The target is a bacteriophage QLRG family DNA packaging protein from Clostridia.

Target sequence: MVSLNETKAFLRIDSSHEDALITSFITSAEDIVESVLRYPLSDFLLDGGTLPELVKTTVWYVVSQFYEFRENVDIRKLTETASLLLTSYRRKEW

Starting minibinder: SKKSRKKMIKFLKKLLKEMRKWKKIVKKKSKKAAKEMKKIIKKFEKNVKKFKKGKLSEKQMIQITTNALKDIEKIDKKAAKKLLHLFMRYLIA

Backbone model:
Amino acid sequence: MVSLNETKAFLRIDSSHEDALITSFITSAEDIVESVLRYPLSDFLLDGGTLPELVKTTVWYVVSQFYEFRENVDIRKLTETASLLLTSYRRKEW
Amino acid sequence: SKKSRKKMIKFLKKLLKEMRKWKKIVKKKSKKAAKEMKKIIKKFEKNVKKFKKGKLSEKQMIQITTNALKDIEKIDKKAAKKLLHLFMRYLIA
């Protein structure tokens, strides 16, 4: 759902030889963001079929953490950060 | 920590400057939209002052920042995109 080419532009990657790796990071990042939101990403699509910018840029943040740290990524910390960033997409009314 | 708080204050000042720049750009298209964006910027600036005084945690300030940028997206998507890129680069750094 999140574009490979836009993700590469955000990461400032010009080559194609890591495309498969970055695609797998996008999939993992989307799964984490969906877990944080507790709904599929498709539920958040705006009219015109695009994700809200805050949701999309949070996916990019998570991808950046996988890309930089690889096997040393701190899943717990990045998930906490994603949850914090996306708090406004959670119901607060009680 | 003192170091991470100082880094966030530097970023927040930069973000405010960029918000004011985008308000001017938006005003060229709609005076009404710029007026609404001015309200968001004023509220955000008050919270940055509270943060500088130590009255807000870093987590609270992050949440305030995301709320402001979400509100700006409702006014102008291009402005929100640029501001969110700046914010995410700060978080990555």

All structures and binding outcomes here are computational predictions, and none has been measured.

## Lys59 to Leu, Glu73 to Asn

Both changes sat in the binder's third helix. Lys59 rested on the target's Leu84, while Glu73 lay against the target's Pro52 and Glu53 and hydrogen-bonded to the Glu53 backbone. When this mutant was modeled, the complex was strongly destabilized.

Leu59 still met target Leu84, but the shorter Asn73 made no lasting contact, and binder Ile62 and Lys70 lost their packing too. Losing the anchor at 73 may have loosened the helix. The starting design remained the parent, the best design so far and the base for the next mutant.

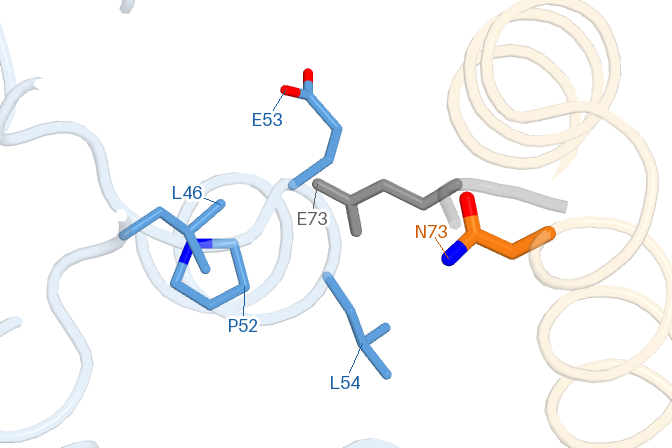
Glu73 to Asn near target Pro52 and Glu53, with the old side chain gray, the new one orange and target residues blue. These views use one predicted model apiece and draw its polar contacts as dashes; only those that persist from model to model count as bonds in the text.

## Lys59 to Trp, Lys70 to Met, Arg89 to Met

Binder Lys59 and Lys70 touched the target's Leu84 and Tyr89, respectively. Arg89, in the fourth helix, hydrogen-bonded to the backbone of target Phe10 and lay close to the like-charged target Arg12. Predicted affinity was severely compromised.

The mutant could not be placed reliably, so no contacts explained the loss, and it was dropped.

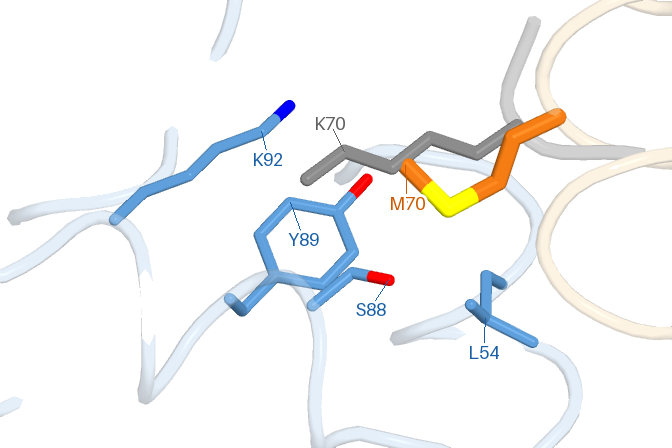
Lys70 to Met, with target Leu54, Ser88 and Tyr89.

## Lys70 to Leu, Lys77 to Tyr, Met88 to Ser

Binder Lys70 leaned on target Tyr89, and Lys77 hydrogen-bonded to target Thr50. Met88, in the fourth helix, lay across the target's Phe10, Thr57 and Leu85. With these changes introduced, the predicted complex was much weaker.

Leu70 turned to target Leu54, and Tyr77 bonded to target Glu53. Ser88 found the backbone of target Thr57 but no longer reached Leu85, while binder Glu73 and Arg89 lost their hydrogen bonds to the target backbone. A small polar residue probably filled this greasy patch poorly. The parent stayed.

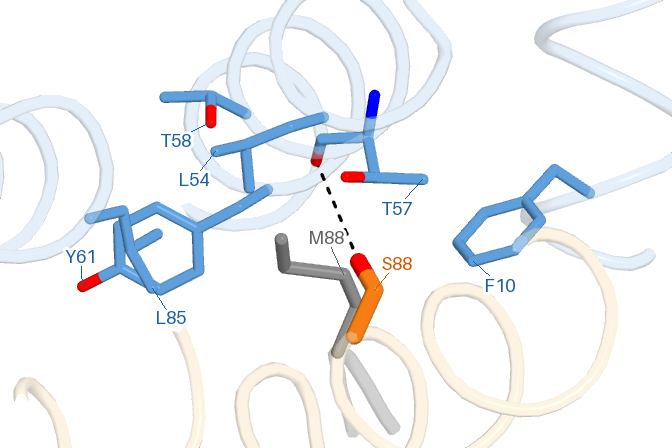
Met88 to Ser, with target Phe10, Thr57 and Leu85.

## Asn67 to Ser, His85 to Arg

Asn67, in the binder's third helix, only grazed target Ser88, and His85, in the fourth, rested on target Trp60. The pair left the binder's predicted hold tighter than the parent's.

Ser67 had no regular partner. Arg85 kept the Trp60 contact, though it brought positive charge near target Lys56. Arginine's long, flat-ended side chain can lie well against an aromatic ring, but the contacts did not clearly account for the gain. This mutant became the parent.

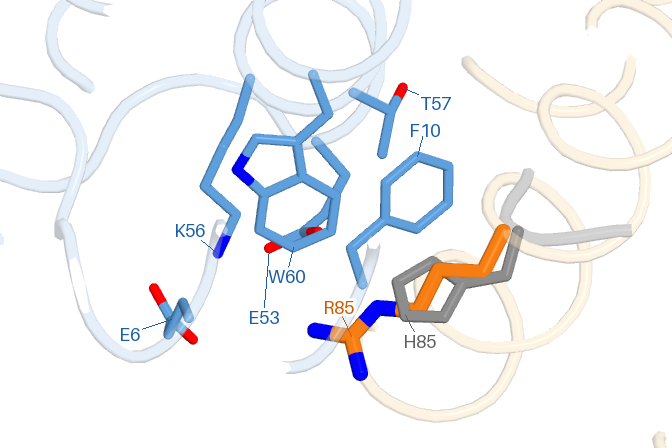
His85 to Arg, with target Glu6, Glu53, Lys56 and Trp60.

## Lys59 to Ala, Leu84 to Tyr, Ile92 to Leu

Binder Lys59 touched target Leu84. The binder's own Leu84 sat against the target's Glu53 and Leu54, and Ile92, at the end of the fourth helix, met the target's Phe10, Tyr61 and Ser64. With these changes, predicted binding weakened sharply.

All three replacements kept those partners, and Leu92 added target Gln65, but binder Glu73 slipped off target Pro52. The tyrosine may have been too bulky, although the contacts said little about so large a drop. None of the changes was kept.

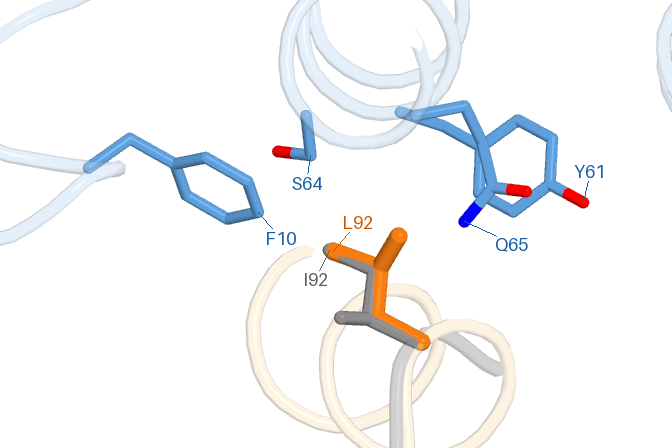
Ile92 to Leu, with target Phe10, Tyr61, Ser64 and Gln65.

## Glu73 to Arg, Leu91 to Val

Binder Glu73 bonded to the backbone of target Glu53, despite their matching charges, and Leu91 packed against the target's Tyr61 and Leu85. In the model, the mutant complex was greatly destabilized.

No trustworthy arrangement emerged, and the parent stood. Arginine might seem a natural partner for Glu53, but its side chain cannot accept a hydrogen bond from a backbone amide as glutamate can. The shorter valine may also have left a gap.

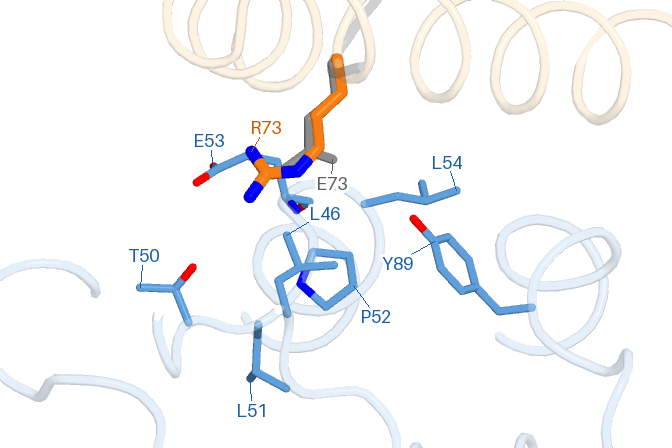
Glu73 to Arg, laid onto the parent's pose, with target Pro52, Glu53 and Leu54.

## Ile41 to Val, Lys59 to Asp, Leu84 to Thr

Ile41, in the binder's second helix, had no lasting target contact. Binder Lys59 touched target Leu84, and binder Leu84 met the target's Glu53 and Leu54. Predicted affinity improved.

Val41 stayed clear of the target, and Asp59 kept its predecessor's partner. Thr84 held both old contacts and added target Thr57. Next door, binder Arg85 now formed salt bridges with the target's Glu6 and Glu53 and touched Phe10, while binder Lys77 let go. The compact threonine may have let the fourth helix settle, though no change was tested alone. All three passed into the new parent.

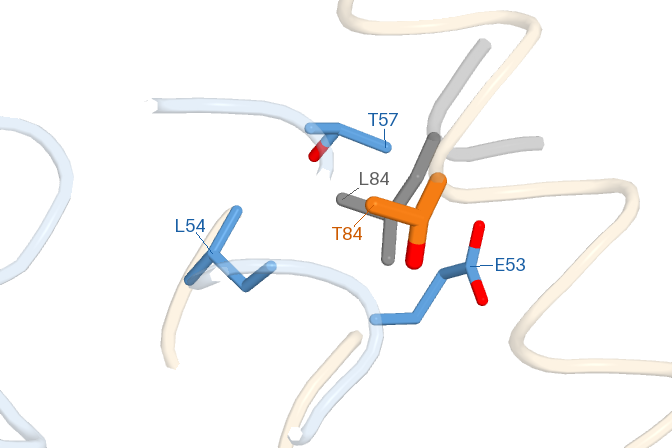
Leu84 to Thr, with target Glu53, Leu54 and Thr57.

## Thr66 to Tyr, Ala80 to Asn, Phe87 to Ile, Leu91 to Trp

Binder Thr66 sat against the target's Leu54 and Leu85, Ala80 brushed target Glu53, and Phe87 and Leu91 both met target Leu85. Once these changes were introduced, the modeled complex was far weaker.

Its geometry was too uncertain to read. Two large rings introduced around target Leu85 could have crowded that surface. The mutant was discarded.

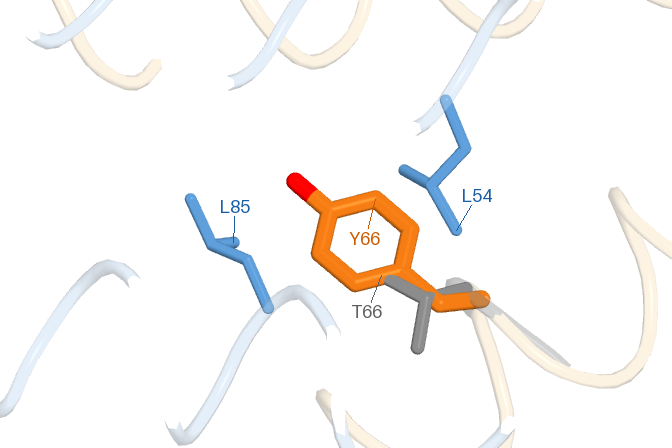
Thr66 to Tyr, with target Leu54 and Leu85.

## Lys49 to Glu, Lys70 to Glu, Ala80 to Tyr, Arg85 to Asp

Binder Lys49 had no target partner, Lys70 touched target Tyr89 and bonded to the target's Ser88 backbone, and Ala80 skimmed target Glu53. Arg85 bridged the target's Glu6 and Glu53. The changes left the predicted hold much looser than the parent's.

Glu70 met the target's Leu54 and Ser88, and Tyr80 leaned on Glu53, but Asp85 merely grazed target Phe10. Both salt bridges vanished, as did binder Glu73's backbone bond. An acid facing two target glutamates was a likely contributor. The parent was retained.

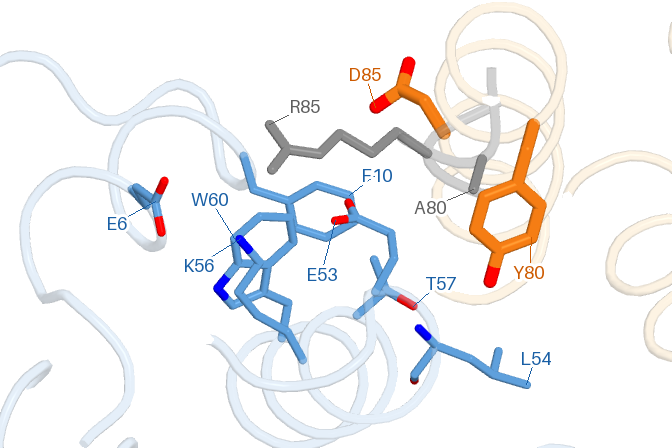
Arg85 to Asp and Ala80 to Tyr, with target Glu6, Phe10, Glu53 and Trp60.

## Glu73 to Asp, Ile92 to Glu

Binder Glu73 touched the target's Leu46, Pro52 and Glu53, and Ile92 covered the target's Phe10, Tyr61 and Ser64. With both replaced, computed binding fell steeply.

Asp73 preserved the bond to the Glu53 backbone but lost the packing around it. Glu92 kept only Tyr61, and binder Arg85 lost its bridge to target Glu6. The hydrogen bond alone did not rescue the mutant, perhaps because glutamate's length mattered, or because a charge suited the aromatic patch poorly. Neither change survived.

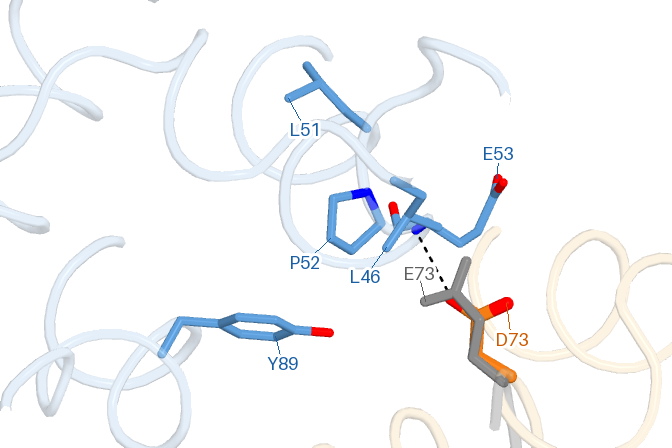
Glu73 to Asp, with target Leu46, Pro52 and Glu53.

## Ala80 to Glu, Thr84 to Val, Leu91 to Phe

In the binder's fourth helix, Ala80 brushed target Glu53, Thr84 met the target's Glu53, Leu54 and Thr57, and Leu91 touched target Leu85. Modeling showed a heavily destabilized complex.

Val84 kept threonine's partners, and Phe91 added the target's Tyr61 and Thr81. However, Glu80 put an acid beside target Glu53, and binder Glu73 lost both its backbone bond and target Pro52. The extra packing may have come at that anchor's expense. The parent was unchanged.

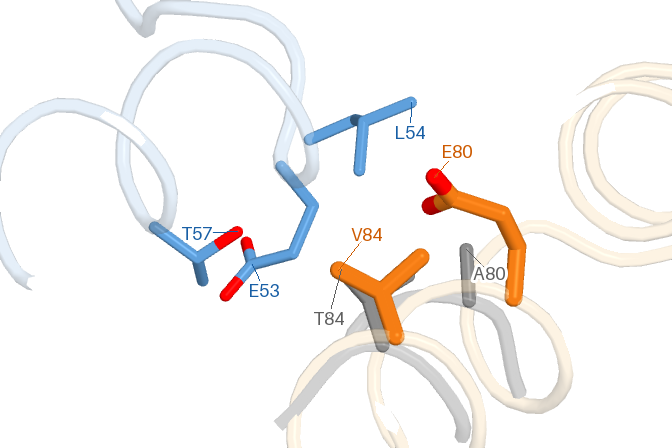
Thr84 to Val and Ala80 to Glu, with target Glu53, Leu54 and Thr57.

## Glu36 to Lys, Thr66 to Ser, Lys82 to Glu, Arg85 to His

Binder Glu36 and Lys82 had no regular target partners. Thr66 touched the target's Leu54 and Leu85, and Arg85 held its salt bridges while lying on the target's Phe10 and Trp60. Predicted affinity was essentially unaltered.

Ser66 hydrogen-bonded to the backbone of target Leu85. His85 kept both aromatic contacts and hydrogen-bonded to target Glu53, suggesting that these could stand in for the salt bridges, at least in this combination. With no clear gain, the parent stayed.

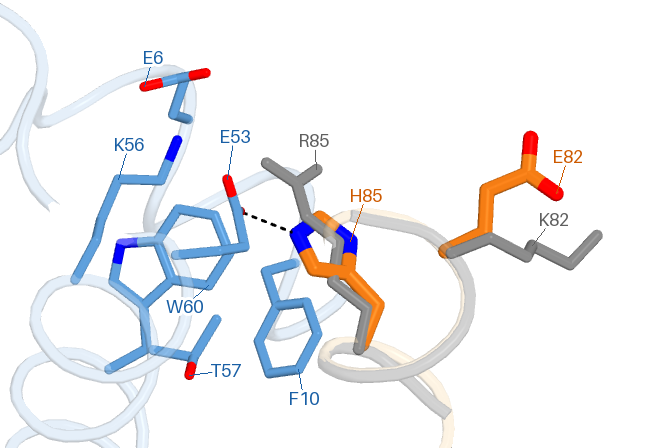
Arg85 to His and Lys82 to Glu, with target Phe10, Glu53 and Trp60.

## Lys70 to Tyr, Glu73 to Val

These binder residues sat a turn apart, Lys70 against the target's Ser88 and Tyr89, and Glu73 on the target's Leu46, Pro52 and Glu53. With the changes in place, the predicted complex was far weaker.

The model found no dependable binding position, and the mutant was set aside. Valine's side chain cannot hydrogen-bond, and tyrosine may have been too large for its site.

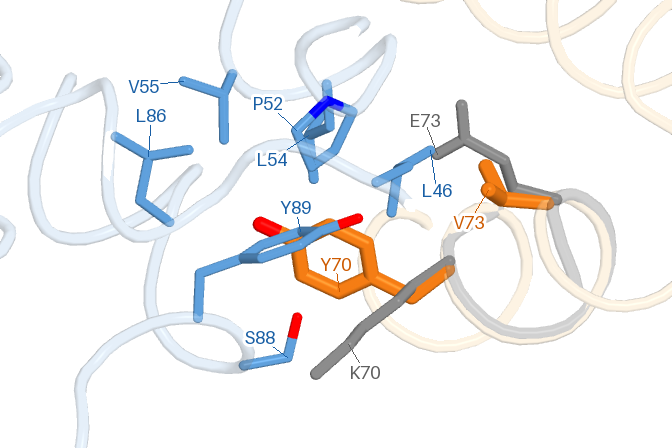
Lys70 to Tyr and Glu73 to Val, laid onto the parent's pose, with target Pro52, Leu54 and Tyr89.

## Glu73 to Lys, Phe87 to Pro

Binder Glu73 gripped the backbone of target Glu53, and Phe87 rested on target Leu85. Replacing them left the expected hold much looser.

The placement was again unreliable, so any reason was conjecture. Lysine, like arginine, cannot accept a hydrogen bond, and proline tends to break a helix, here one that carried much of the interface. The parent remained.

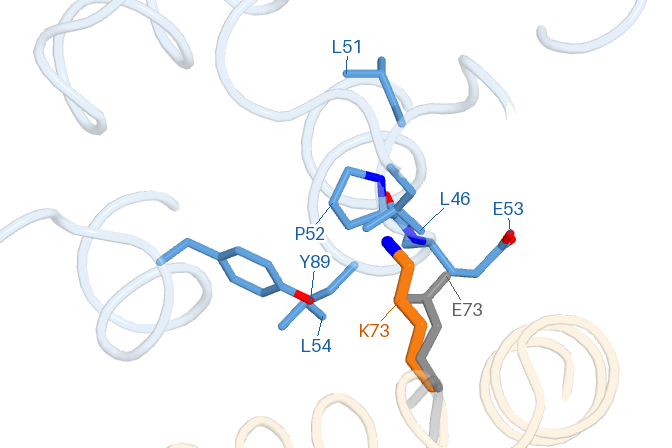
Glu73 to Lys, laid onto the parent's pose, with target Pro52, Glu53 and Leu54.

## Met37 to Phe, Thr66 to Gly, Lys70 to Ala, Met88 to Ile

Binder Met37 made no lasting target contact. Thr66 met the target's Leu54 and Leu85, Lys70 its Ser88 and Tyr89, and Met88 its Thr57 and Leu85. With these changes, predicted binding improved.

Phe37 stayed out of the interface, Gly66 only skimmed the two leucines, and Ala70 kept Tyr89. Ile88 reached the target's Phe10 and Tyr61 as well as Thr57 and Leu85. The branched side chain probably filled this hydrophobic patch better, and the smaller residues may have eased the third helix's approach, but their effects could not be separated. This mutant became the parent.

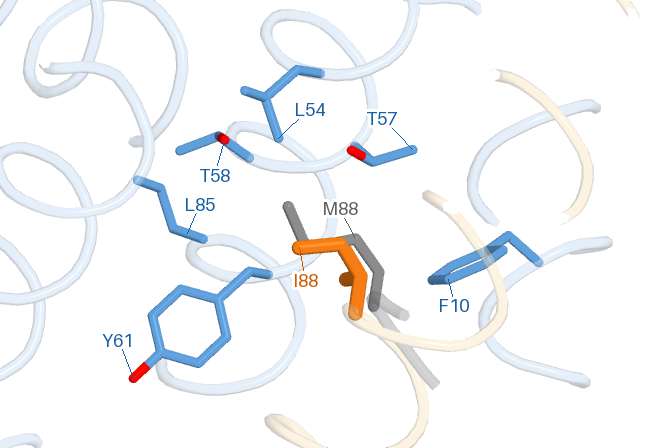
Met88 to Ile, with target Phe10, Thr57, Tyr61 and Leu85.

## Arg85 to Asn, Leu91 to Glu

Binder Arg85 engaged the target's Glu6, Glu53, Phe10 and Trp60, while Leu91 touched the target's Tyr61 and Leu85. When the mutant was modeled, the complex was destabilized.

Asn85 kept only Phe10, and Glu91 only Tyr61. Unlike histidine, asparagine held neither Trp60 nor Glu53, and glutamate was probably a poor neighbor for the target's leucine. Both changes were dropped.

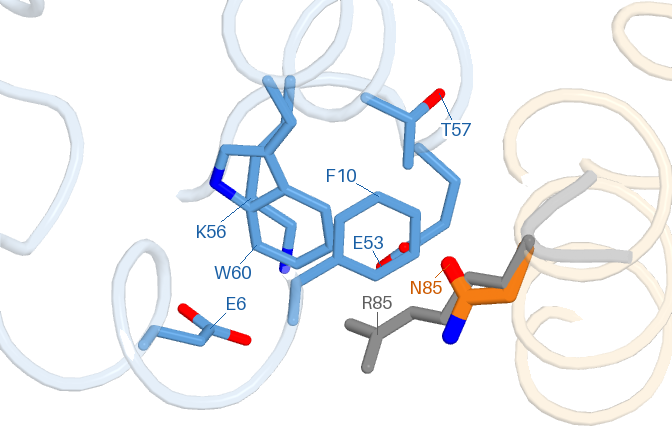
Arg85 to Asn, with target Glu6, Phe10, Glu53 and Trp60.

## Glu73 to Val, Thr84 to Tyr, Arg85 to Met

All three binder residues contacted target Glu53: Glu73 by a backbone hydrogen bond, Thr84 by packing and Arg85 by a salt bridge. Computed affinity was badly compromised.

The binder shifted on the target. Val73 and Tyr84 now touched target Trp94, and Met85 lay on the target's Phe10 and Glu53 without a salt bridge. The polar links had probably helped keep the helices in register. The parent was kept.

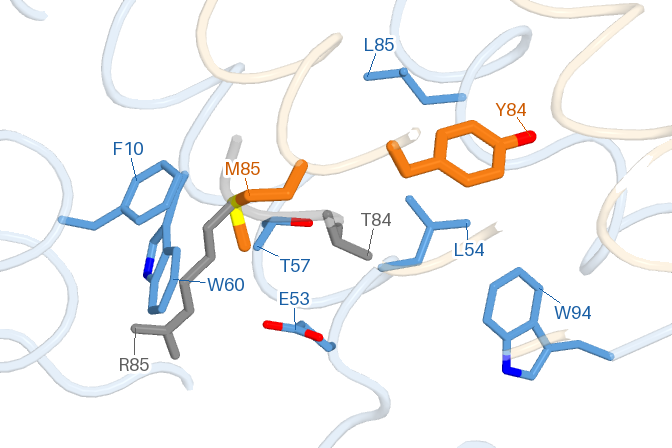
Arg85 to Met and Thr84 to Tyr, with target Phe10, Glu53, Leu54 and Trp94.

## Ala70 to Met, Ala80 to Leu, Ile92 to Lys

Binder Ala70 touched target Tyr89, Ala80 grazed target Glu53, and Ile92 covered the target's Phe10, Tyr61 and Ser64. When these changes were introduced, the predicted complex was much weaker.

No convincing arrangement emerged, and the parent stood. Added bulk at the two alanines or a charge on the aromatic patch could each have contributed.

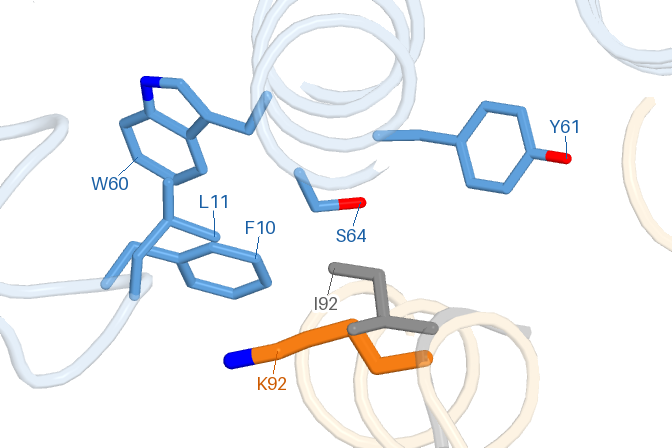
Ile92 to Lys, laid onto the parent's pose, with target Phe10, Tyr61 and Ser64.

## What this target wants

The best design overall was the mutant that introduced Ile88. It carried Phe37, Val41, Asp59, Gly66, Ser67, Ala70, Thr84, Arg85 and Ile88, and was predicted to bind far better than the starting design, through a confidently modeled interface.

Final sequence: SKKSRKKMIKFLKKLLKEMRKWKKIVKKKSKKAAKEFKKIVKKFEKNVKKFKKGKLSEDQMIQITGSALADIEKIDKKAAKKLTRLFIRYLIA

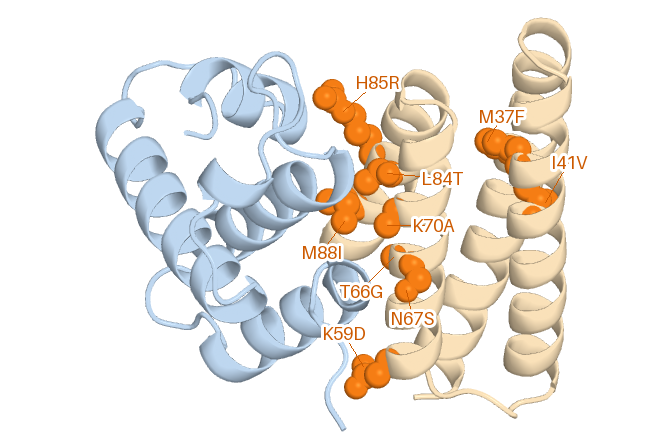
The final complex, with the target pale blue, the binder pale orange and side chains that differ from the start as orange spheres.

Because changes always came in groups, the preferences at single positions were inferences. The predictions favored a hydrophobic face on the binder's fourth helix, with Phe87, Ile88, Leu91 and Ile92 covering the target's Phe10, Tyr61 and Leu85, and Arg89 bonded to the Phe10 backbone. At binder position 85, they favored a residue able to touch target Trp60 and make a polar link to target Glu53, which arginine did and histidine could also manage.

On the third helix, the predictions favored keeping Glu73 against target Pro52 and the Glu53 backbone, since every mutant that replaced it fared far worse. Binder Asp59 paired with target Lys77 in the final model, and small residues suited binder positions 66, 70, 80 and 84. The predictions argued against bulk at those four sites, acids at 80 or 85, and polar or charged side chains at 88, 91 and 92.